# Mutating a nanobody against bacterial ApaG

The target is the bacterial protein ApaG: MNTSSLGDNIQIHIETAYLNEQSDPEAHRYVFSYHITITNHNSFPVQLISRRWVITDGNEQIQEVMGEGVVGEQPVIQPGESYSYTSGTVLPTEVGSMQGHYAMVSEALGEFIAPIPPFTLALPNALH

The starting nanobody, numbered sequentially rather than by an antibody scheme: EVQLVESGGGLVQAGGSLRLSCVASGINAIFLNAAWYRQPPGNERDWVATISLSSTKYADSVKGRFTVSRDNAKNTLYLQMNSLEPEDTATYYCWDDTNGIWGQGTLVTVSS

Structure prediction before any mutation:
Amino acid sequence: MNTSSLGDNIQIHIETAYLNEQSDPEAHRYVFSYHITITNHNSFPVQLISRRWVITDGNEQIQEVMGEGVVGEQPVIQPGESYSYTSGTVLPTEVGSMQGHYAMVSEALGEFIAPIPPFTLALPNALH
Amino acid sequence: EVQLVESGGGLVQAGGSLRLSCVASGINAIFLNAAWYRQPPGNERDWVATISLSSTKYADSVKGRFTVSRDNAKNTLYLQMNSLEPEDTATYYCWDDTNGIWGQGTLVTVSS
């Protein structure tokens, strides 16, 4: 199976948290962490090259972040193995969302995109 | 937009110390995951140290001599460099992983 299968073989699991001690609600600064686990279900190694994030806050304002690597690394993920990292973001609102993609490469098939499904950032009791 | 400005570079004798600073400015300025890199003259940019939400990591060549830290009240990332060696000569760059941006660099020259 050709074009759609490469991204489908990269599994992305995401866990988020609100970082109360690093936040300042009176200054409209809400800090969140996200812990991402990337699992390579392909039969060949893949290397993460770059990421693109689209971050939407509770006022529907959009920020875009692009950069090489993640947390200073461009990991090579062997078949059946996982790579995990934790990063974070600041929102001006108690709730928002993130989505995007990783740009990846393999020697077998060249460059491809692994989509990152949308996930929510919210304070534990954000319905006030 | 976030911008990064490094400072604290200069000429120092081997065995000496320097403290580099990287100040982040802008509406979303905060150091969550950040790093220092260096580019020796005529060479590629090398990773030096990373500070994450819960830990720090160092390249083997600098372990025990360099310390990365941050002060988010001042939106500043630091690199304390002790026991400097001529091989530490490079332009040092601050990397803000959260916003995907580099600073402009500060030159460190270590003379023997």

Every structure and binding outcome here comes from prediction, with nothing measured in the lab.

## 1. N28D

N28D comes out about level with the starting design in the prediction. In the binder's CDR1, N28 only grazes target Q63 and V90, whereas aspartate forms a salt bridge with target R29. Binder A29 meanwhile loses its backbone hydrogen bond to that same arginine, so the gain and loss may cancel. The starting design remains the baseline.

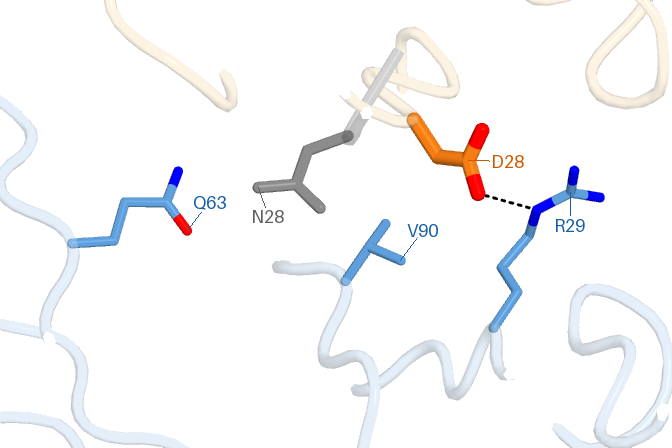
N28D near target R29, Q63 and V90, with the old side chain gray, the new one orange and target residues blue. Here and below, any dashes link polar atoms that lie close in one sampled model; the text counts only contacts that most of the models share.

## 2. D97N

With D97N, the design comes out behind in the prediction. Binder D97, in CDR3, makes a salt bridge and a backbone hydrogen bond with target R51, and it both packs against target V71 and hydrogen-bonds to its backbone. Asparagine has nearly the same shape but no charge, and the complex no longer models reliably. That suggests the charge matters, and D97 stays.

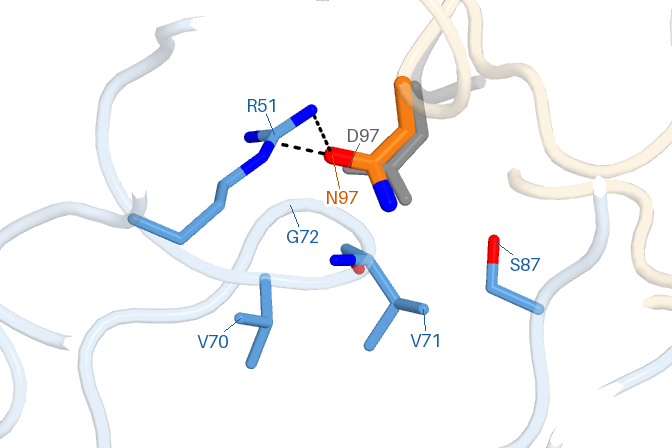
D97N beside target R51, V71 and G72.

## 3. L53F

L53F puts the design ahead in the prediction. The CDR2 leucine only brushes target L19, Q22, S33, T86 and S87, while phenylalanine packs against L19, S33, T86 and S87. The broad ring probably covers a surface that leucine could only just reach, which would outweigh binder L32 losing its packing on target T89. F53 joins the baseline.

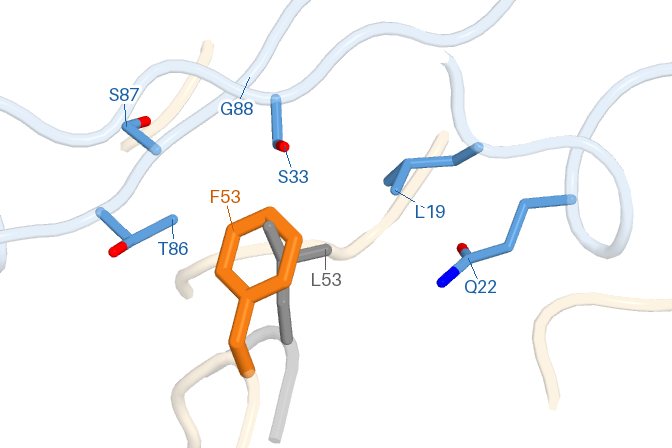
L53F among target L19, Q22, S33, T86 and S87.

## 4. I30Q and T98W

Together, I30Q and T98W come out far behind in the prediction. In the baseline, binder I30 in CDR1 rests on target V31 and V90, and binder T98 in CDR3 lightly touches target R51, V65, S87 and G88. The double mutant has no dependable docked structure. Glutamine may be too polar for the valines, or tryptophan too bulky, but this design cannot separate the two. Both are dropped.

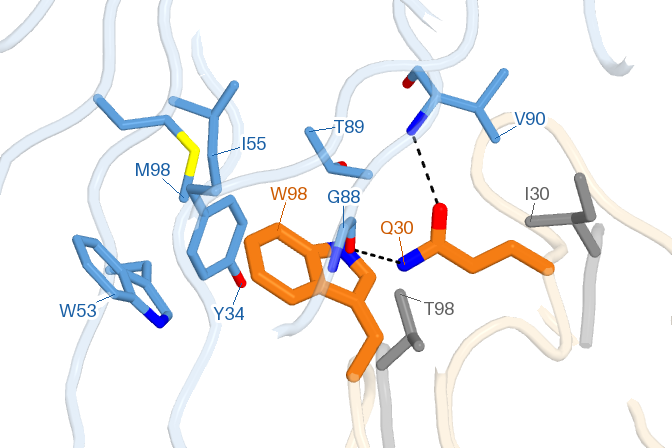
T98W and I30Q, with target residues including G88, T89 and V90.

## 5. I30E

On its own, I30E leaves the design far behind in the prediction. Isoleucine's packing on target V31 and V90 gives way to an uncertain binding mode. A carboxylate is costly to shield from water against nonpolar side chains, so this position probably needs to be hydrophobic. That fits the glutamine result too, without settling what the tryptophan did. I30 is retained.

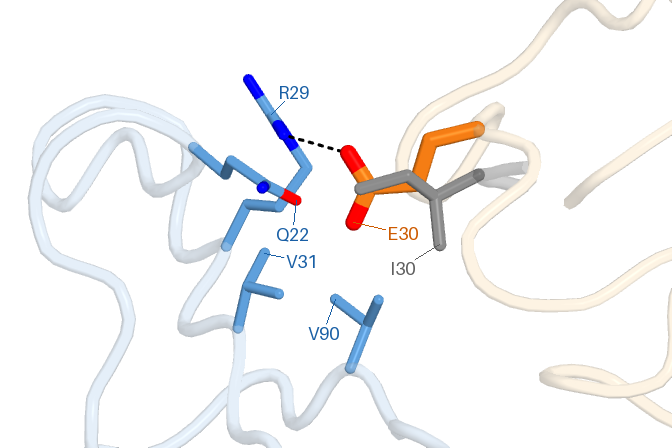
I30E near target R29, V31 and V90.

## 6. T98V

The T98V design comes out ahead in the prediction. Valine keeps threonine's faint contacts with target R51, V65, S87 and G88 and adds an equally faint one with T89, which hardly explains the gain. The swap replaces a hydroxyl with a methyl at almost constant size, so it may remove a polar group that had no good partner. V98 is carried forward alongside F53.

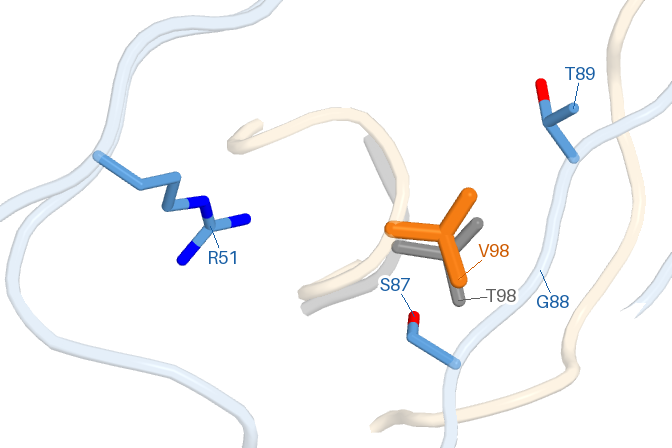
T98V facing target R51, S87, G88 and T89.

## 7. N99T

N99T falls far behind the baseline in the prediction. The CDR3 asparagine hydrogen-bonds to target Q63, whereas the shorter threonine just skims target V65. Binder I27 also loses a backbone hydrogen bond to target R29, although binder D97 gains a hydrogen bond to target S87. Giving up those polar links with little new packing may be the cost, though the size of the drop is hard to read from the contacts. N99 stays.

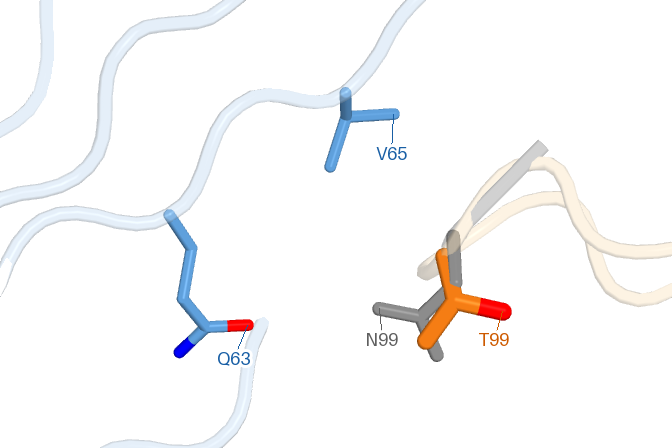
N99T next to target Q63 and V65.

## 8. V98I

Next is V98I, which comes out behind in the prediction. Isoleucine packs on target S87 and G88, where valine makes only light contact, so the contacts alone would suggest an improvement. Perhaps the extra carbon crowds the target strand or nudges CDR3 out of its preferred position. Closer contact does not guarantee a better design, and the baseline keeps V98.

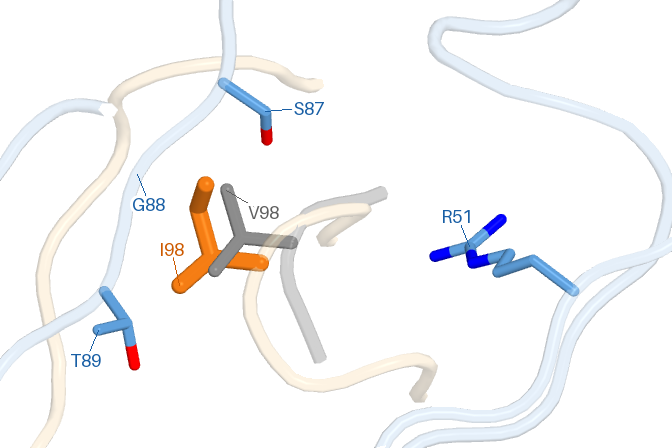
V98I against target R51, S87, G88 and T89.

## 9. D97A

Changing D97 to alanine, D97A, lands far behind in the prediction. A methyl group can neither pair with target R51 nor accept a hydrogen bond from the backbone of V71, and no convincing complex emerges. The drop is larger than with asparagine, plausibly because alanine gives up side-chain hydrogen bonding as well as charge. The aspartate is kept.

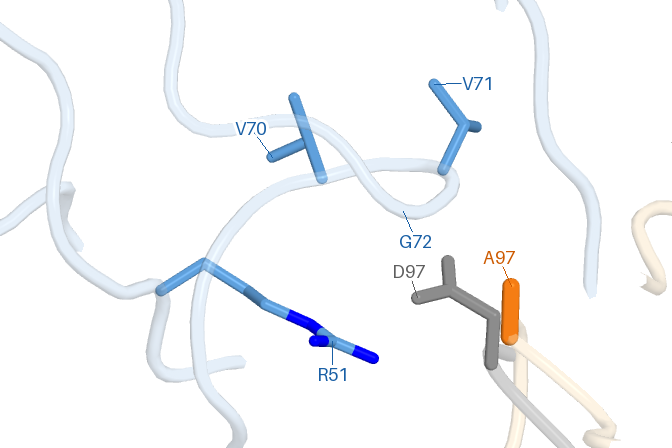
D97A with target R51, V70, V71 and G72.

## 10. G26H and N33M

The CDR1 pair G26H and N33M comes out behind in the prediction. Binder G26 grazes target R29, while histidine finds no lasting contact. Methionine preserves N33's packing on target V71 but loses its hydrogen bonds to S87 and the T86 backbone.

The rest of the loop loosens too: binder I27 and A29 lose their backbone hydrogen bonds to target R29, and binder I30 comes off target V31. Either mutation could be responsible, and neither is kept.

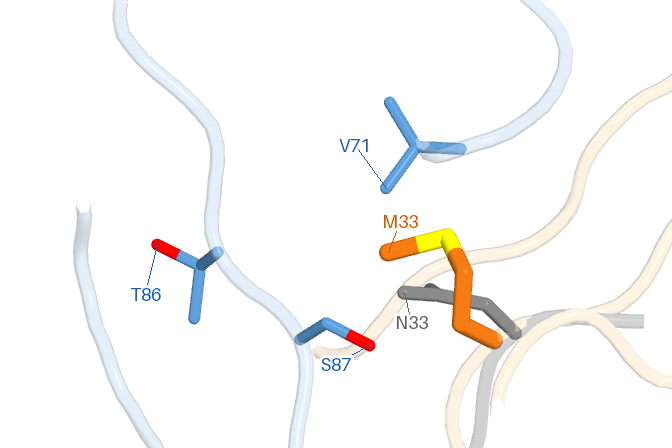
N33M beside target V71, T86 and S87.

## 11. F53V

In the prediction, F53V comes out behind. Phenylalanine spans target L19, S33, T86 and S87, but valine packs only on T86. Both are hydrophobic, so the likely problem is reach, with the short side chain leaving most of the patch uncovered. F53 remains in the baseline.

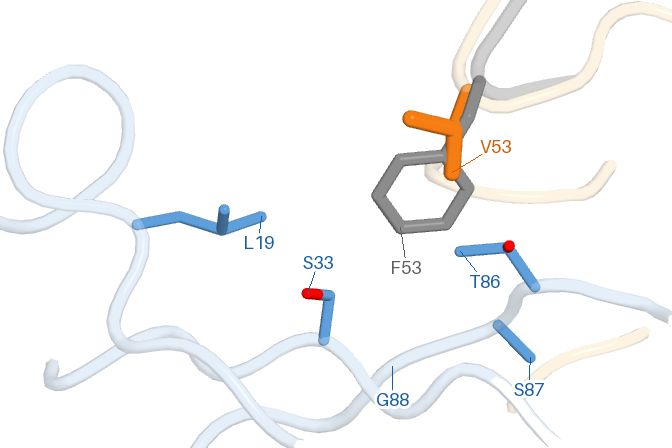
F53V near target L19, S33, T86 and S87.

## 12. N28L and N99R

Combining N28L and N99R brings the design out ahead in the prediction. In the baseline, both asparagines hydrogen-bond to target Q63. Now L28 packs on target R29, V90 and P92, while R99 lightly touches V65 and V90. Binder I27 and A29 lose their backbone hydrogen bonds to target R29, and binder I30 loses its packing on V31.

New nonpolar packing may compensate, but neither mutation is tested alone, so the credit belongs to the pair. The Q63 hydrogen bonds are dispensable here, so losing one is unlikely to be the whole story behind N99T. Both mutations enter the baseline.

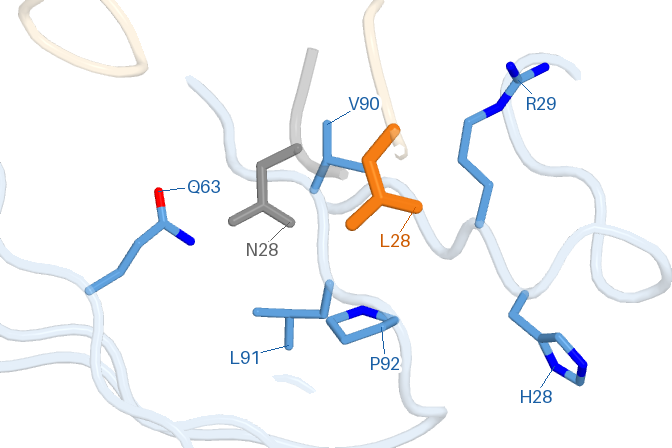
N28L with target R29, Q63, V90 and P92.

## 13. F53S

F53S comes out behind the updated baseline in the prediction. The ring now lies across target L19, S33, T86, S87 and G88, whereas serine holds no persistent contact with the target. Although this patch is rich in hydroxyl groups, a small polar side chain seems unable to make use of them. The baseline is unchanged.

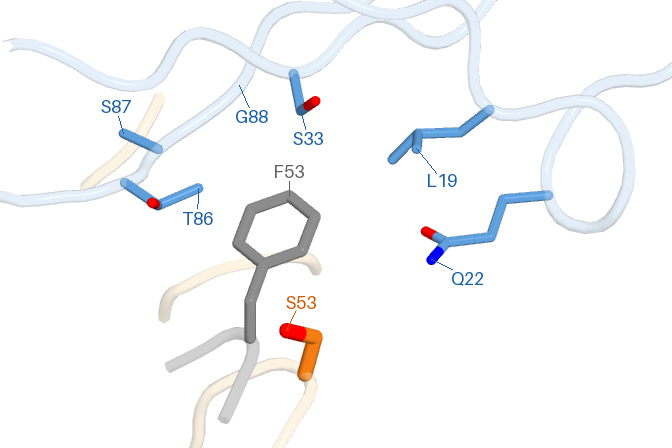
F53S facing target L19, S33, T86, S87 and G88.

## 14. D97G

With D97G, the prediction puts the design far behind. Glycine keeps the backbone hydrogen bond to target R51, but the salt bridge and the hydrogen bond to the V71 backbone disappear. Binder A29 regains its backbone hydrogen bond to target R29, which does not make up the difference. The value of position 97 appears to lie mainly in its side chain, so D97 stays.

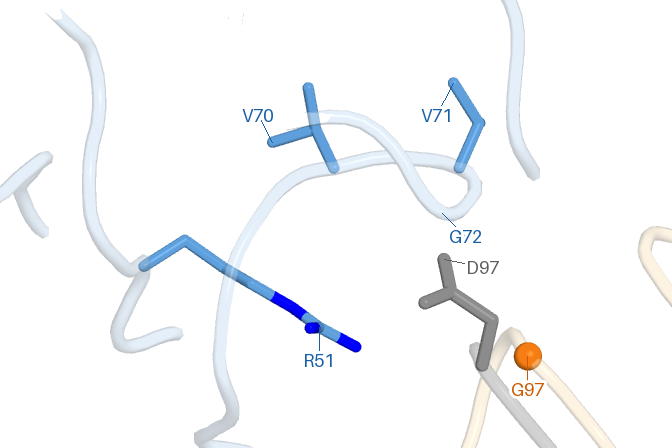
D97G alongside target R51, V70, V71 and G72.

## 15. L32N

The mutation L32N comes out far behind in the prediction. This CDR1 leucine packs on target V31 and G88, and with asparagine the nanobody has no well-defined placement. Glycine leaves the strand's backbone exposed for a nonpolar side chain to lie against, and a similarly sized amide is probably too polar for the job. L32 is retained.

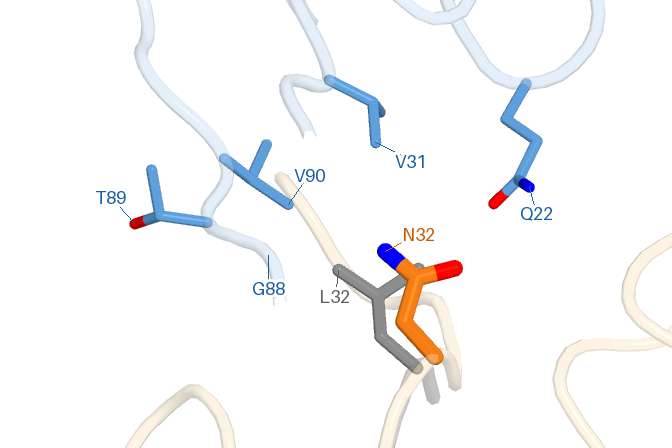
L32N near target V31, G88, T89 and V90.

## 16. F53R

Here F53R is tried, and it comes out behind in the prediction. Arginine packs on target L19 but gives up the ring's contacts with S33, T86, S87 and G88, and it forms no salt bridge in return. Length alone seems a poor substitute for a rigid, flat nonpolar face. Phenylalanine stays.

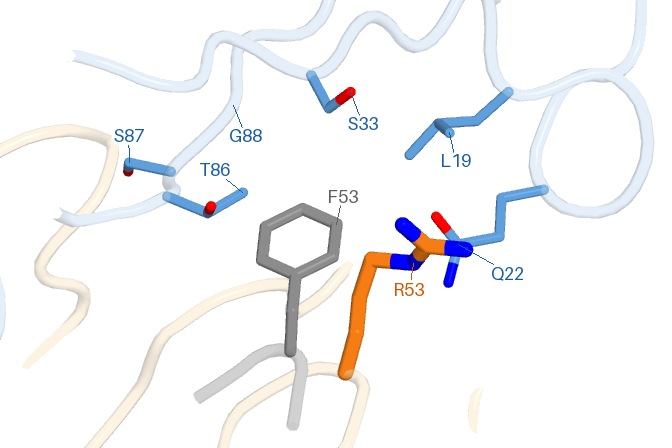
F53R among target L19, S33, T86, S87 and G88.

## 17. F53Y

F53Y ends up behind the baseline in the prediction. Tyrosine still packs on target L19, T86 and S87, but loses S33 and G88. Its hydroxyl gains no hydrogen bond to the target and may shift the ring off its best fit. The baseline keeps F53.

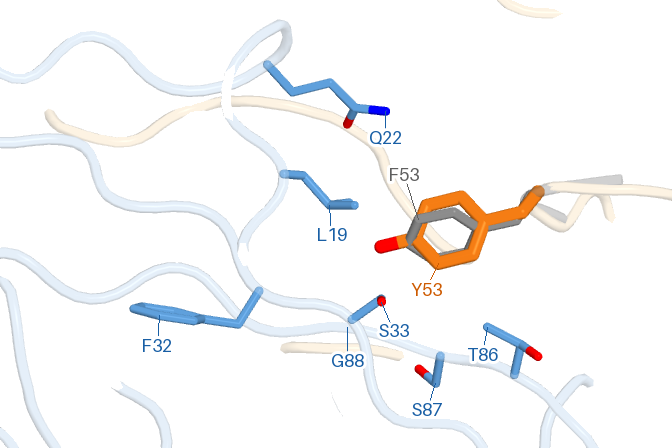
F53Y with target L19, S33, T86, S87 and G88.

## 18. N33V

For N33V, the design comes out ahead in the prediction. The CDR1 asparagine hydrogen-bonds to target S87 and the T86 backbone. Valine instead packs on V71 and S87, and neighboring binder L32 gains packing on target V90.

Interface hydrogen bonds partly just replace bonds to water, so a snug nonpolar contact can be worth more. Valine's compact shape may matter as well, although the earlier methionine came with G26H and is not a clean comparison. V33 joins the baseline.

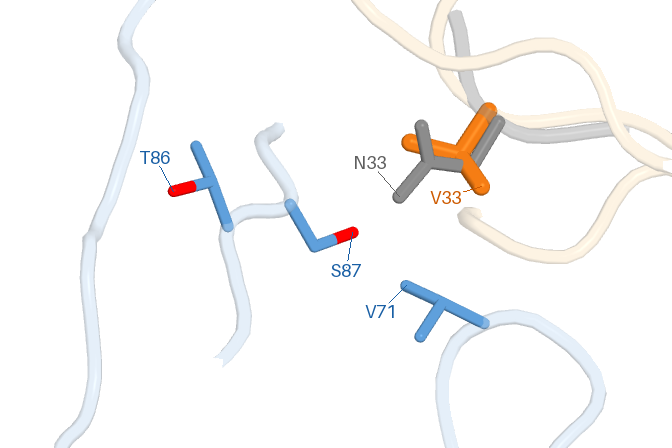
N33V against target V71, T86 and S87.

## 19. D97Y

D97Y comes out far behind in the prediction. Tyrosine keeps the backbone hydrogen bond to target R51 and packs on R51, V70, V71 and S87. Binder W95 gains packing on target G72, while binder L32 loses V90. However, the salt bridge and the hydrogen bond to the V71 backbone are gone, and the added packing apparently cannot replace a carboxylate. D97 is kept.

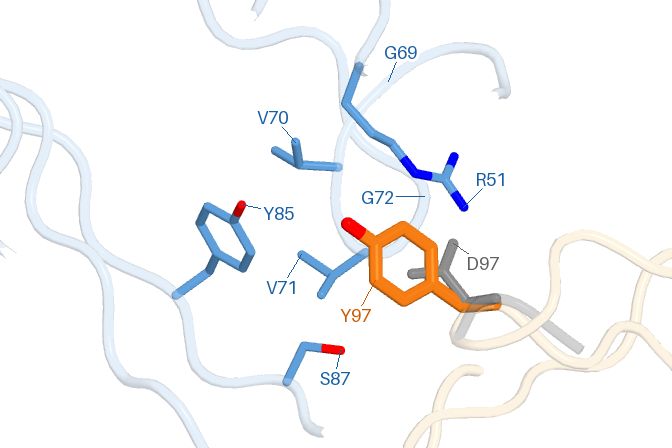
D97Y near target R51, V70, V71 and S87.

## What ApaG wants from a binder

The best is design 18, which carries N28L, N33V, L53F, T98V and N99R and comes out far ahead of the start in the prediction, with a confidently modelled interface.

Its sequence: EVQLVESGGGLVQAGGSLRLSCVASGILAIFLVAAWYRQPPGNERDWVATISFSSTKYADSVKGRFTVSRDNAKNTLYLQMNSLEPEDTATYYCWDDVRGIWGQGTLVTVSS

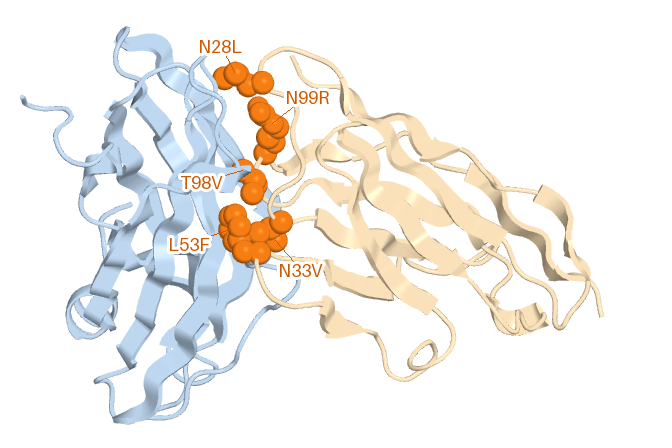
The final complex, with ApaG pale blue, the nanobody pale orange and the side chains that differ from the start as orange spheres.

The predictions favor a charged anchor surrounded by well-fitted nonpolar side chains. The anchor is binder D97, pairing with target R51 and hydrogen-bonding to the V71 backbone. Asparagine, alanine, glycine and tyrosine all do worse there.

In CDR1, they favor aliphatic residues: L28 on target R29, V90 and P92, I30 now on R29, L32 on V31 and G88 through V90, and V33 on V71 and S87. L28 is supported only together with R99. In CDR2, F53 covers target L19, Q22, T86 and S87 and beats every alternative tried. In CDR3, V98 sits on target G88, where valine is preferred to both threonine and isoleucine. Binder K57 also forms a salt bridge with target E73, and binder W95 packs on target G67, but neither position is varied.

The predictions argue against removing the charge at binder position 97, putting polar side chains at 30 or 32, shrinking or adding polarity at 53, enlarging 98, or using threonine at 99.